How does a protein grip a surface where acidic side chains lie among oily ones? Covering a hydrophobic group is favorable, but stripping water from a neighboring carboxylate is costly unless a polar partner takes its place. That is the problem posed here by transcription elongation factor 1 homolog, and the binder facing it is a 126-residue nanobody. All structures and effects described come from computation, and none has been measured in an experiment.

Target sequence: MGKRKSSSKKPTGSKRPPPLDTVFTCLFCNHEKAVSCKIDEKARIGYLSCKICGQKFSADTNPLDQPIDVYSLWIDACEDVANEQER

Starting nanobody: EVQLVESGGGVVQPGGSLRLSCAASGFDFERYQMYWYRQAAGIERELIASILGTGYARYVKSVKGRFTISRDNSENTMYLQMNSLRAEDTGLYYCAKRRFVGLLDPSRRPPLQLYWGQGTLVTVSS

Folding the sequences together gives this model.
């Protein structure tokens, strides 16, 4: 159950699972806890934004992706763009 | 250029095991999340497992407990250990890396596109 619930021996109804780490350091402005990541599970879209410098990113996600993976995808996208330009 | 080469496929009996390998080149392998997909005849490729650069692994329900994804970053190689194989596991197995093509405008949402290898065939037959 990677989307909403931690493991549980006894279901408790609609109680929320503990929150995952969804804030990170911005790659562009280096402010800590400035980048928020979230996933719209129904649309399969991950969103990233920096509250300090305004950097934004989104990408299609797969069923195994979590908010930390949106951050990783952002880093990968920046690296792939840099590699394309170095050709 | 990004290259992914799968190997280790073969014919096994139900309950058997295989270990697949994915040799990667053309990118800084340890920085990237990697994936295993499979494709049975007449069906679209399906994601079965993913692994972060740090080695943290995730699995779809149908393979969890039977398959183990791992990576050796010093060898630029990802693995899939497949145990307790079933007939429905038959198919082509692909390793994959996320591709971000056409990002001239980083504010636009890139589609879910992947680099693929040629695949390695796994046949589970009695």
């Amino acid at each position: 159950m990677g989307k909403r619930k931690s493991s549980s021996k006894k279901p408790t109804g609609s109680k929320r699972p503990p929150p995952l780490d969804t804030v990170f350091t911005c790659l562009f402005c280096n402010h800590e806890k400035a980048v928020s990541c979230k996933i719209d599970e129904k649309a399969r879209i991950g969103y990233l934004s920096c509250k300090i410098c305004g950097q934004k990113f989104s990408a299609d996600t797969n069923p195994l992706d979590q908010p930390i993976d949106v951050y990783s995808l952002w880093i990968d996208a920046c690296e792939d763009v840099a590699n394309e330009q170095e050709r | 250029e990004v290259q992914l080469v799968e190997s280790g496929g073969g014919v096994v009996q139900p309950g058997g095991s295989l270990r697949l390998s994915c040799a990667a080149s053309g990118f800084d392998f340890e920085r990237y999340q990697m994936y295993w997909y499979r494709q049975a005849a007449g069906i679209e490729r399906e994601l079965i497992a993913s692994i972060l650069g740090t080695g943290y692994a995730r699995y779809v329900k149908s393979v969890k407990g039977r398959f183990t994804i791992s990576r050796d970053n010093s060898e630029n190689t990802m693995y899939l250990q497949m145990n307790s194989l079933r007939a429905e596991d038959t198919g082509l197995y692909y390793c994959a890396k996320r591709r971000f093509v056409g990002l001239l405008d980083p504010s636009r949402r890139p589609p879910l596109q992947l680099y693929w290898g040629q695949g390695t065939l796994v046949t589970v037959s009695s």

Residues are numbered sequentially along each chain, without an antibody scheme. Every mutation is in the binder, and each mutant is built from and compared with the reference, the best design so far. At first this is the starting nanobody, which has no reliable placement on the target.

Q: What does F100I do, trading an aromatic ring in CDR3 for a branched aliphatic side chain?

A: The mutant ranks about level with the reference and is not kept. I100 rests against target A77, a reasonable hydrophobic pairing, but the starting pose is too uncertain to say what contact it replaces.

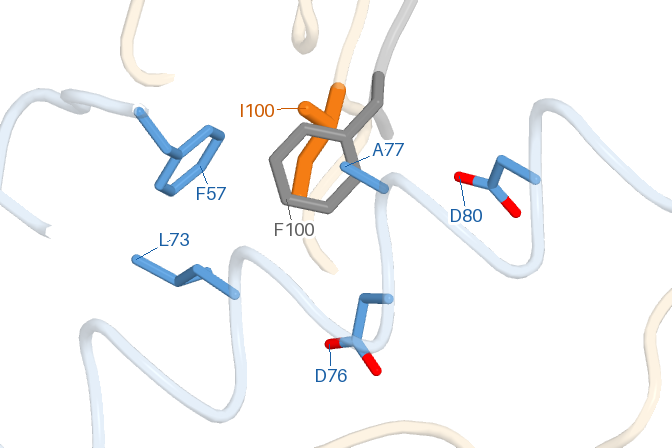
F100I is shown with target F57, L73, D76, A77 and D80, the old side chain in gray, the new in orange and target residues in blue. The close-ups each come from a single predicted structure, whose polar contacts are dashed; only those that persist from model to model count as bonds in the text.

Q: And F100M, with a flexible, unbranched chain at that position?

A: Again the ranking hardly moves, so F100 stays. Methionine also lies against target A77, which suggests that touching this alanine is not enough in itself.

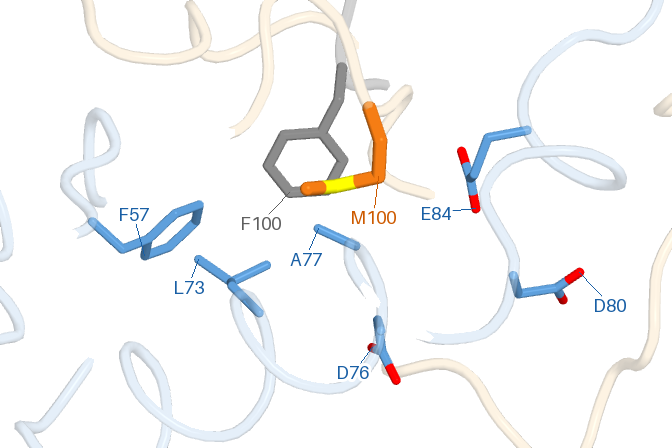
F100M is shown with target F57, L73, D76, A77, D80 and E84.

Q: What follows when R98M removes a positive charge from CDR3?

A: This mutant ranks lower and is dropped. Neither version has a dependable pose, so contacts cannot explain the result, though losing a cation may matter against an acidic surface.

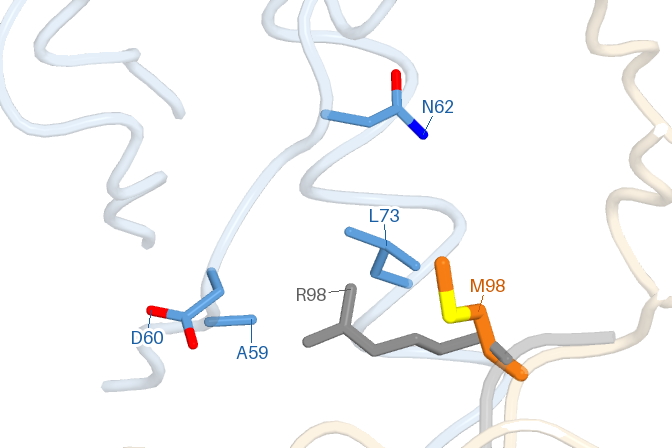
R98M appears with target A59, D60, N62 and L73.

Q: How does R58K in CDR2 fare together with R98S and L112F in CDR3?

A: The combination ranks lower and is discarded. Placement remains uncertain, and the three effects cannot be separated, although binder R98 is once more among the residues lost.

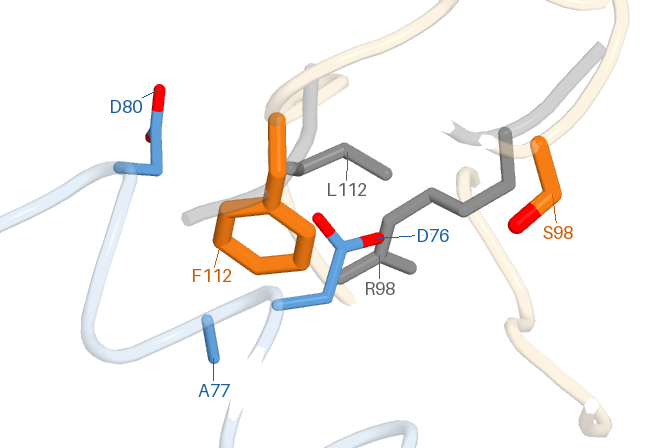
L112F and R98S appear with target D76, A77 and D80, the old binder overlaid on the new pose.

Q: What about L52M, one hydrophobic residue for another in CDR2?

A: It ranks about the same, and L52 stays. M52 meets target I68, a chemically compatible partner, without any evident advantage.

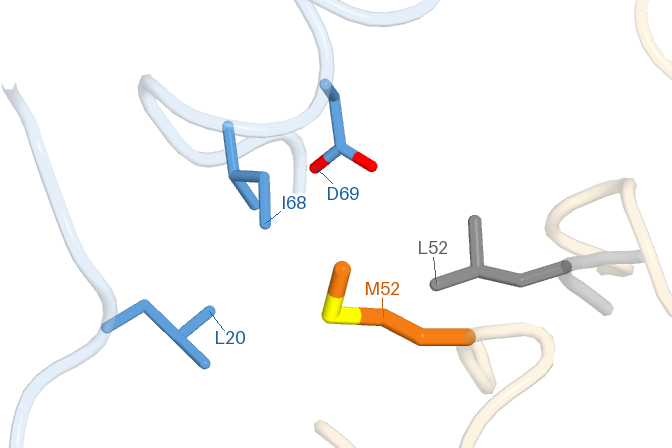
L52M is shown with target L20, I68 and D69.

Q: How does Y59R, adding a positive charge to CDR2, compare?

A: The ranking is essentially unchanged, as is the uncertainty of the pose, so the reference stands. Extra positive charge alone does not seem sufficient.

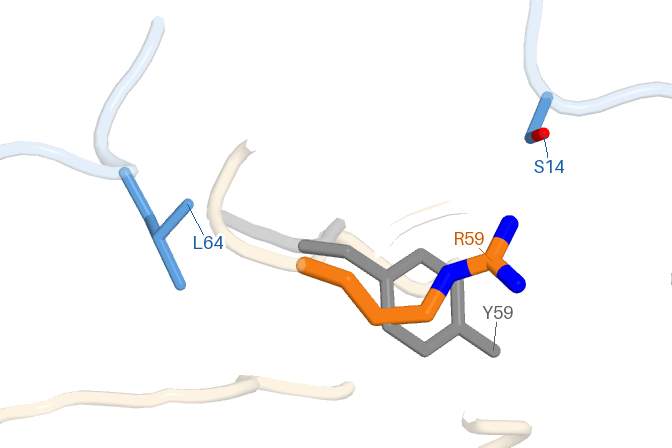
Y59R appears with target S14 and L64, the old binder overlaid on the new pose.

Q: Suppose Y32F in CDR1 comes with R109M and L112P in CDR3. What then?

A: The mutant ranks lower and is set aside. It loses a hydroxyl, a charge and a backbone NH at once, and without a trustworthy pose the cause stays open.

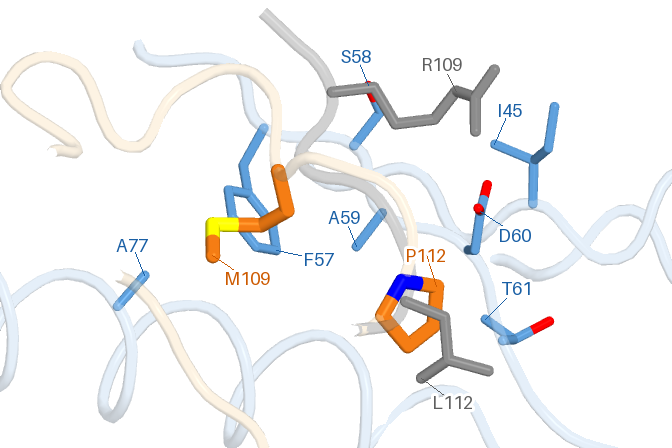
R109M and L112P are shown with target I45, F57 through T61, and A77.

Q: What does R98E do by reversing a charge in CDR3?

A: It ranks lower, and R98 stays. There are still no reliable contacts to read. Since both neutral methionine and acidic glutamate fall behind as single mutations, arginine probably supplies something specific here.

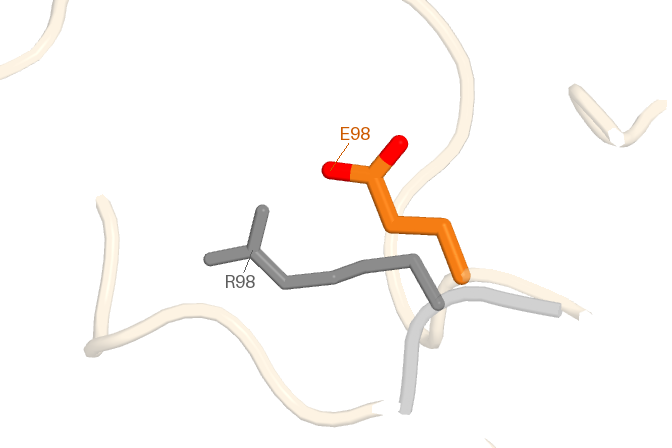
R98E is shown with the old binder overlaid on the new pose and no target residue near enough to draw.

Q: What happens when P110I replaces a CDR3 proline with isoleucine?

A: This mutant ranks higher and becomes the reference. Where the pose was unresolved, I110 now sits against target F57 and A59, and its backbone hydrogen-bonds to the backbones of target S58 and D60. Proline has no amide hydrogen to donate and restricts the chain's shape, so its removal plausibly lets CDR3 pair with this target strand.

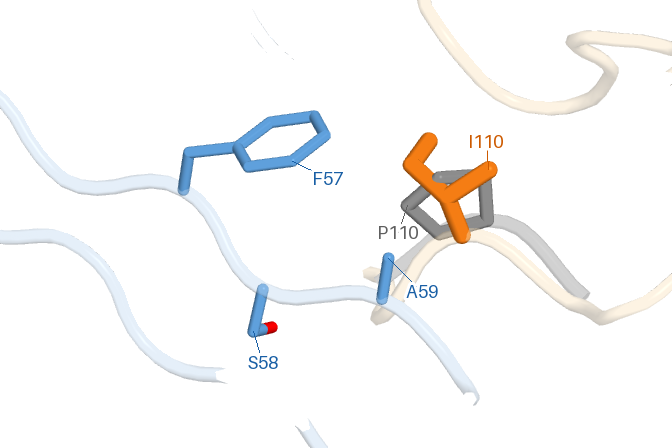
P110I is shown with target F57, S58 and A59.

Q: How do L103F, R109L and I110E, all in CDR3, fare together?

A: They rank about level with the reference and are not adopted. Binder residue 103 goes from grazing target V81 to grazing F57. L109 still lies along target I45, S58, A59 and D60, but lacks arginine's salt bridge to D60. E110 keeps both the packing and the backbone hydrogen bonds of I110 despite its very different chemistry, suggesting that the backbone matters most there.

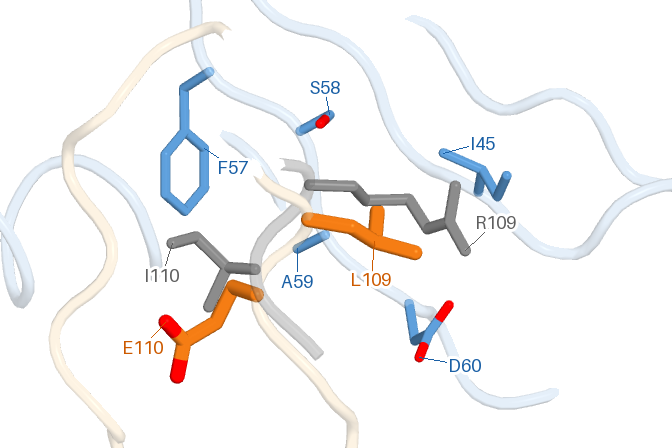
R109L and I110E appear with target I45 and F57 through D60.

Q: With I110 in place, what does F100L do in CDR3?

A: It ranks higher and is carried forward. Leucine retains the ring's contacts with L73, D76 and A77 on a target helix but gives up D80. Binder Y32 also leaves target D80, and binder K97 loses its salt bridge to it. These losses do not explain the gain, though leucine may simply fit the helix more comfortably. Isoleucine and methionine were tried before P110I, so they are not directly comparable.

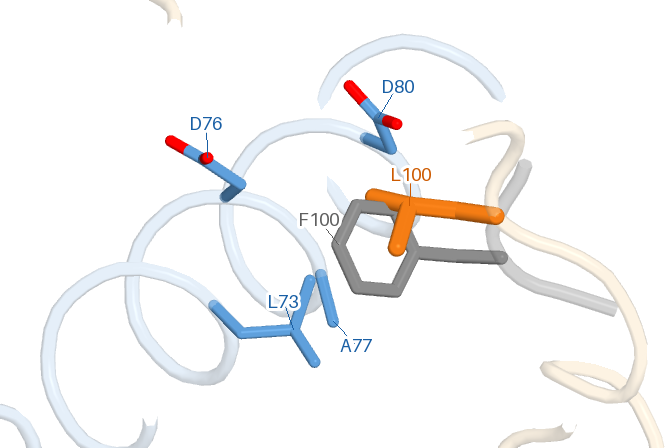
F100L is shown with target L73, D76, A77 and D80.

Q: What comes of L112Y, a larger, aromatic residue in CDR3?

A: The mutant ranks lower, so L112 stays. Leucine touches target N62 while its backbone hydrogen-bonds to D60; tyrosine loses both and leans on D60 and T61. Binder R98 exchanges its bond to the target D60 backbone for a salt bridge with D65, and binder I110 loses target F57, with further shifts at binder L100 and L104. The ring may be displacing the loop from the strand.

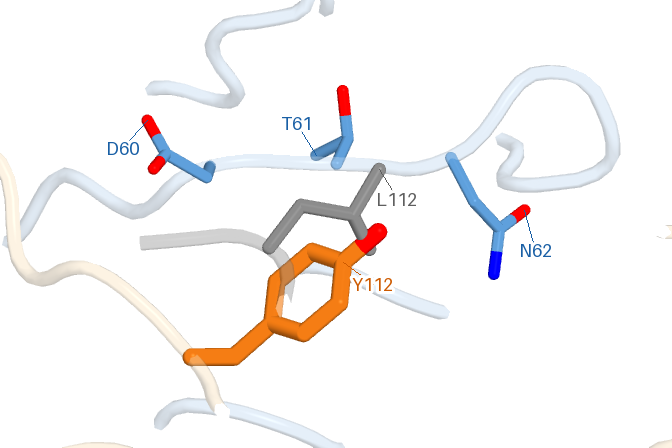
L112Y appears with target D60, T61 and N62.

Q: What if L52R puts a long, charged side chain into CDR2?

A: The result ranks higher and is the new reference. L52 only brushes target D69, whereas R52 forms a salt bridge with it and a hydrogen bond to Q66. Binder R58 gives up its own bridge to D69 and settles against Q66. Arginine at 52 can satisfy polar groups that leucine and methionine cannot, which probably explains the gain.

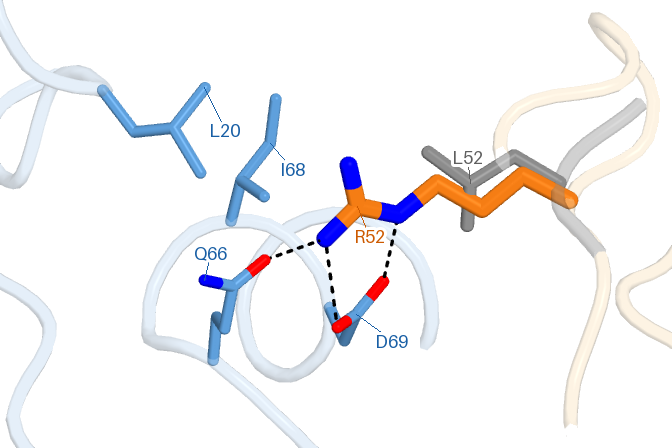
L52R is shown with target L20, Q66, I68 and D69.

Q: How does Q33N in CDR1 fare alongside L103V and L114Y in CDR3?

A: The trio ranks higher, and all three enter the reference. The shorter N33 keeps the hydrogen bond to target D69, and V103 preserves leucine's contacts with target A77 and V81. Y114 hydrogen-bonds to target N62, where L114 had no lasting partner. Binder S50 and L112 also gain contact with target L64 and T61, respectively. The new hydrogen bond is an appealing explanation, but no mutation here is tested alone.

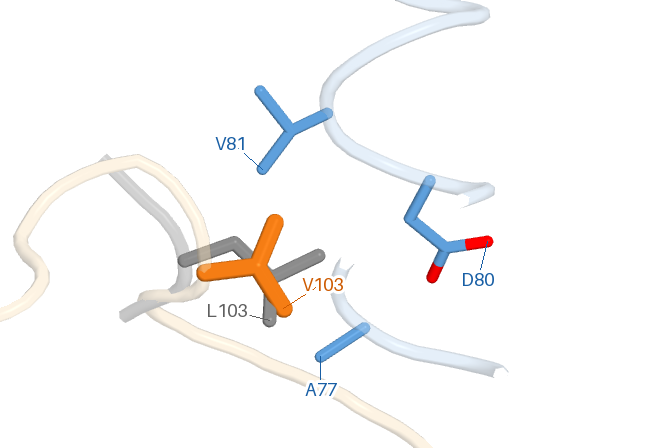
L103V appears with target A77, D80 and V81.

Q: What is the effect of R52S and Y59R in CDR2 with R98H in CDR3?

A: This mutant ranks far lower and is rejected. S52 loses the bonds to target Q66 and D69, although binder R58 resumes its bridge to D69. H98 still meets target L73 but loses the hydrogen bond to the D60 backbone, while binder residue 59 only skims target L64 either way. Binder L112 leaves target T61, and binder R109 gains packing against D60. The two lost arginines are the likeliest causes, in unknown proportion.

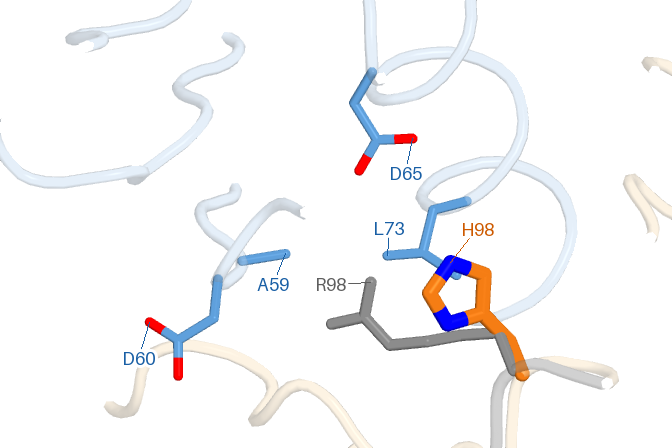
R98H is shown with target A59, D60, D65 and L73.

Q: And R108H, shortening another arginine in CDR3?

A: It ranks about the same and is not retained. Either residue only grazes target S58, and added packing of binder R109 against target D60 brings no clear benefit. This arginine appears peripheral.

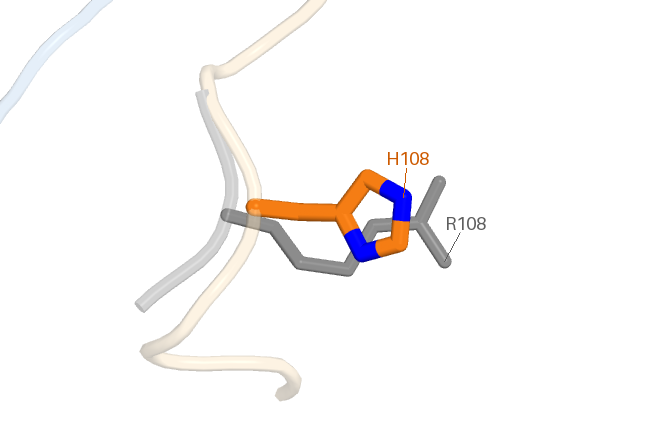
R108H is shown with no target residue near enough to draw.

Q: What does Y35F do by removing a hydroxyl from CDR1?

A: The ranking holds steady, and Y35 stays. Both rings make only glancing contact with target N62 and D65, so the hydroxyl seems to contribute little.

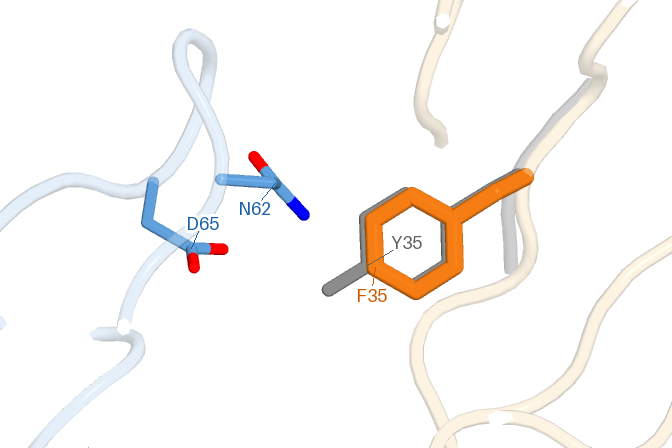
Y35F appears with target N62 and D65.

Q: How does R52S in CDR2 fare with P106I and R109Y in CDR3?

A: The mutant ranks far lower, leaving the reference in place. S52 again loses target Q66 and D69, and binder residue 106 has no steady partner in either form. Y109 replaces the salt bridge to target D60 with a hydrogen bond and packing, and lets go of I45. Binder R108 gains a backbone bond to target S58, but binder L104 loses target V81, and L112 slides from target T61 and N62 to D60. R52S is common to both steep falls, which implicates it without isolating it.

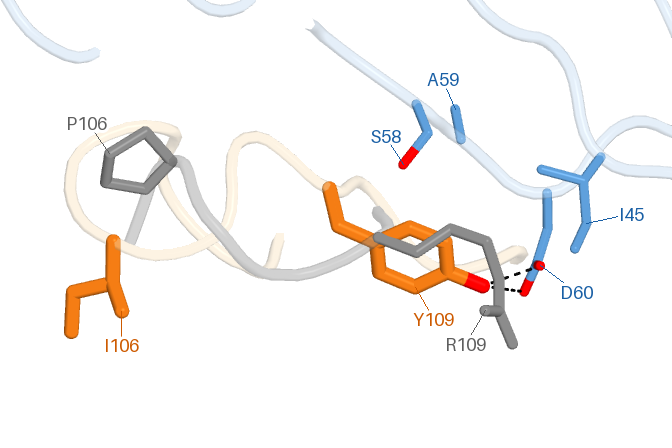
R109Y and P106I are shown with target I45, S58, A59 and D60.

Q: What happens when Y32S removes an aromatic ring from CDR1?

A: The mutant ranks about even with the reference and is not kept. Y32 rests on target D76, while serine makes no persistent contact, so this packing appears dispensable.

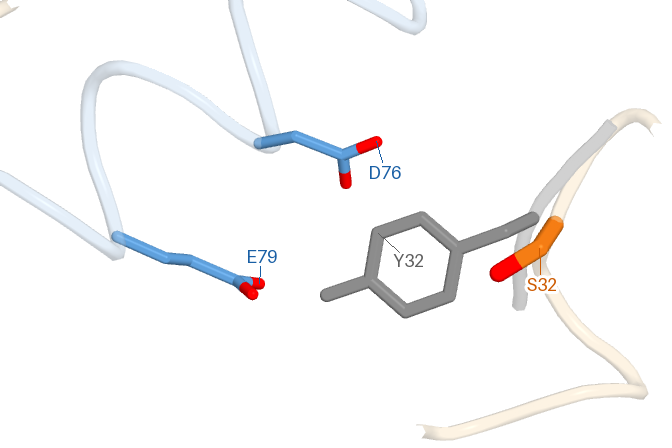
Y32S appears with target D76 and E79.

The best design overall carries Q33N, L52R, F100L, L103V, P110I and L114Y. It ranks far higher than the start, and its interface is predicted with confidence.

Final nanobody: EVQLVESGGGVVQPGGSLRLSCAASGFDFERYNMYWYRQAAGIERELIASIRGTGYARYVKSVKGRFTISRDNSENTMYLQMNSLRAEDTGLYYCAKRRLVGVLDPSRRIPLQYYWGQGTLVTVSS

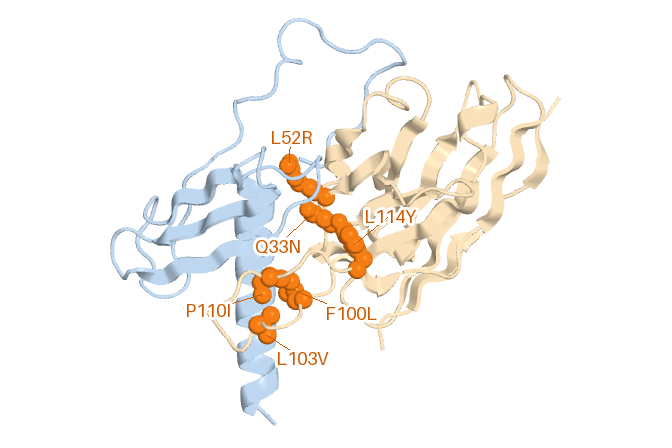
The whole final complex shows the target in pale blue and the binder in pale orange, with side chains that differ from the start as orange spheres.

What, then, does this target want? The predictions favor a CDR3 backbone that pairs with target S58 and D60, with a residue at binder position 110 that can donate a backbone hydrogen bond; isoleucine does so while covering target F57 and A59. Around it, binder R98 reaches the target D60 backbone, R109 bridges to that residue's carboxylate, and L112 and Y114 engage target N62. Against the target helix from L73 to E84, the favored design presents aliphatic side chains, with leucine preferred over phenylalanine at 100 and accompanied by V103 and L104.

The predictions also favor polar partners placed directly at the acidic groups, above all binder R52 at target D69 and Q66. In the final model, binder N33 shares D69, binder R31 pairs with target D76 and E79, and binder L47, S50, R58 and V60 surround target L64, though none of these is tested alone. Binder positions 32, 35 and 108 tolerate the substitutions tried. What the predictions disfavor is proline at 110, an aromatic ring at 112, replacement of R98 and, judging from combined mutants, a short serine in place of R52.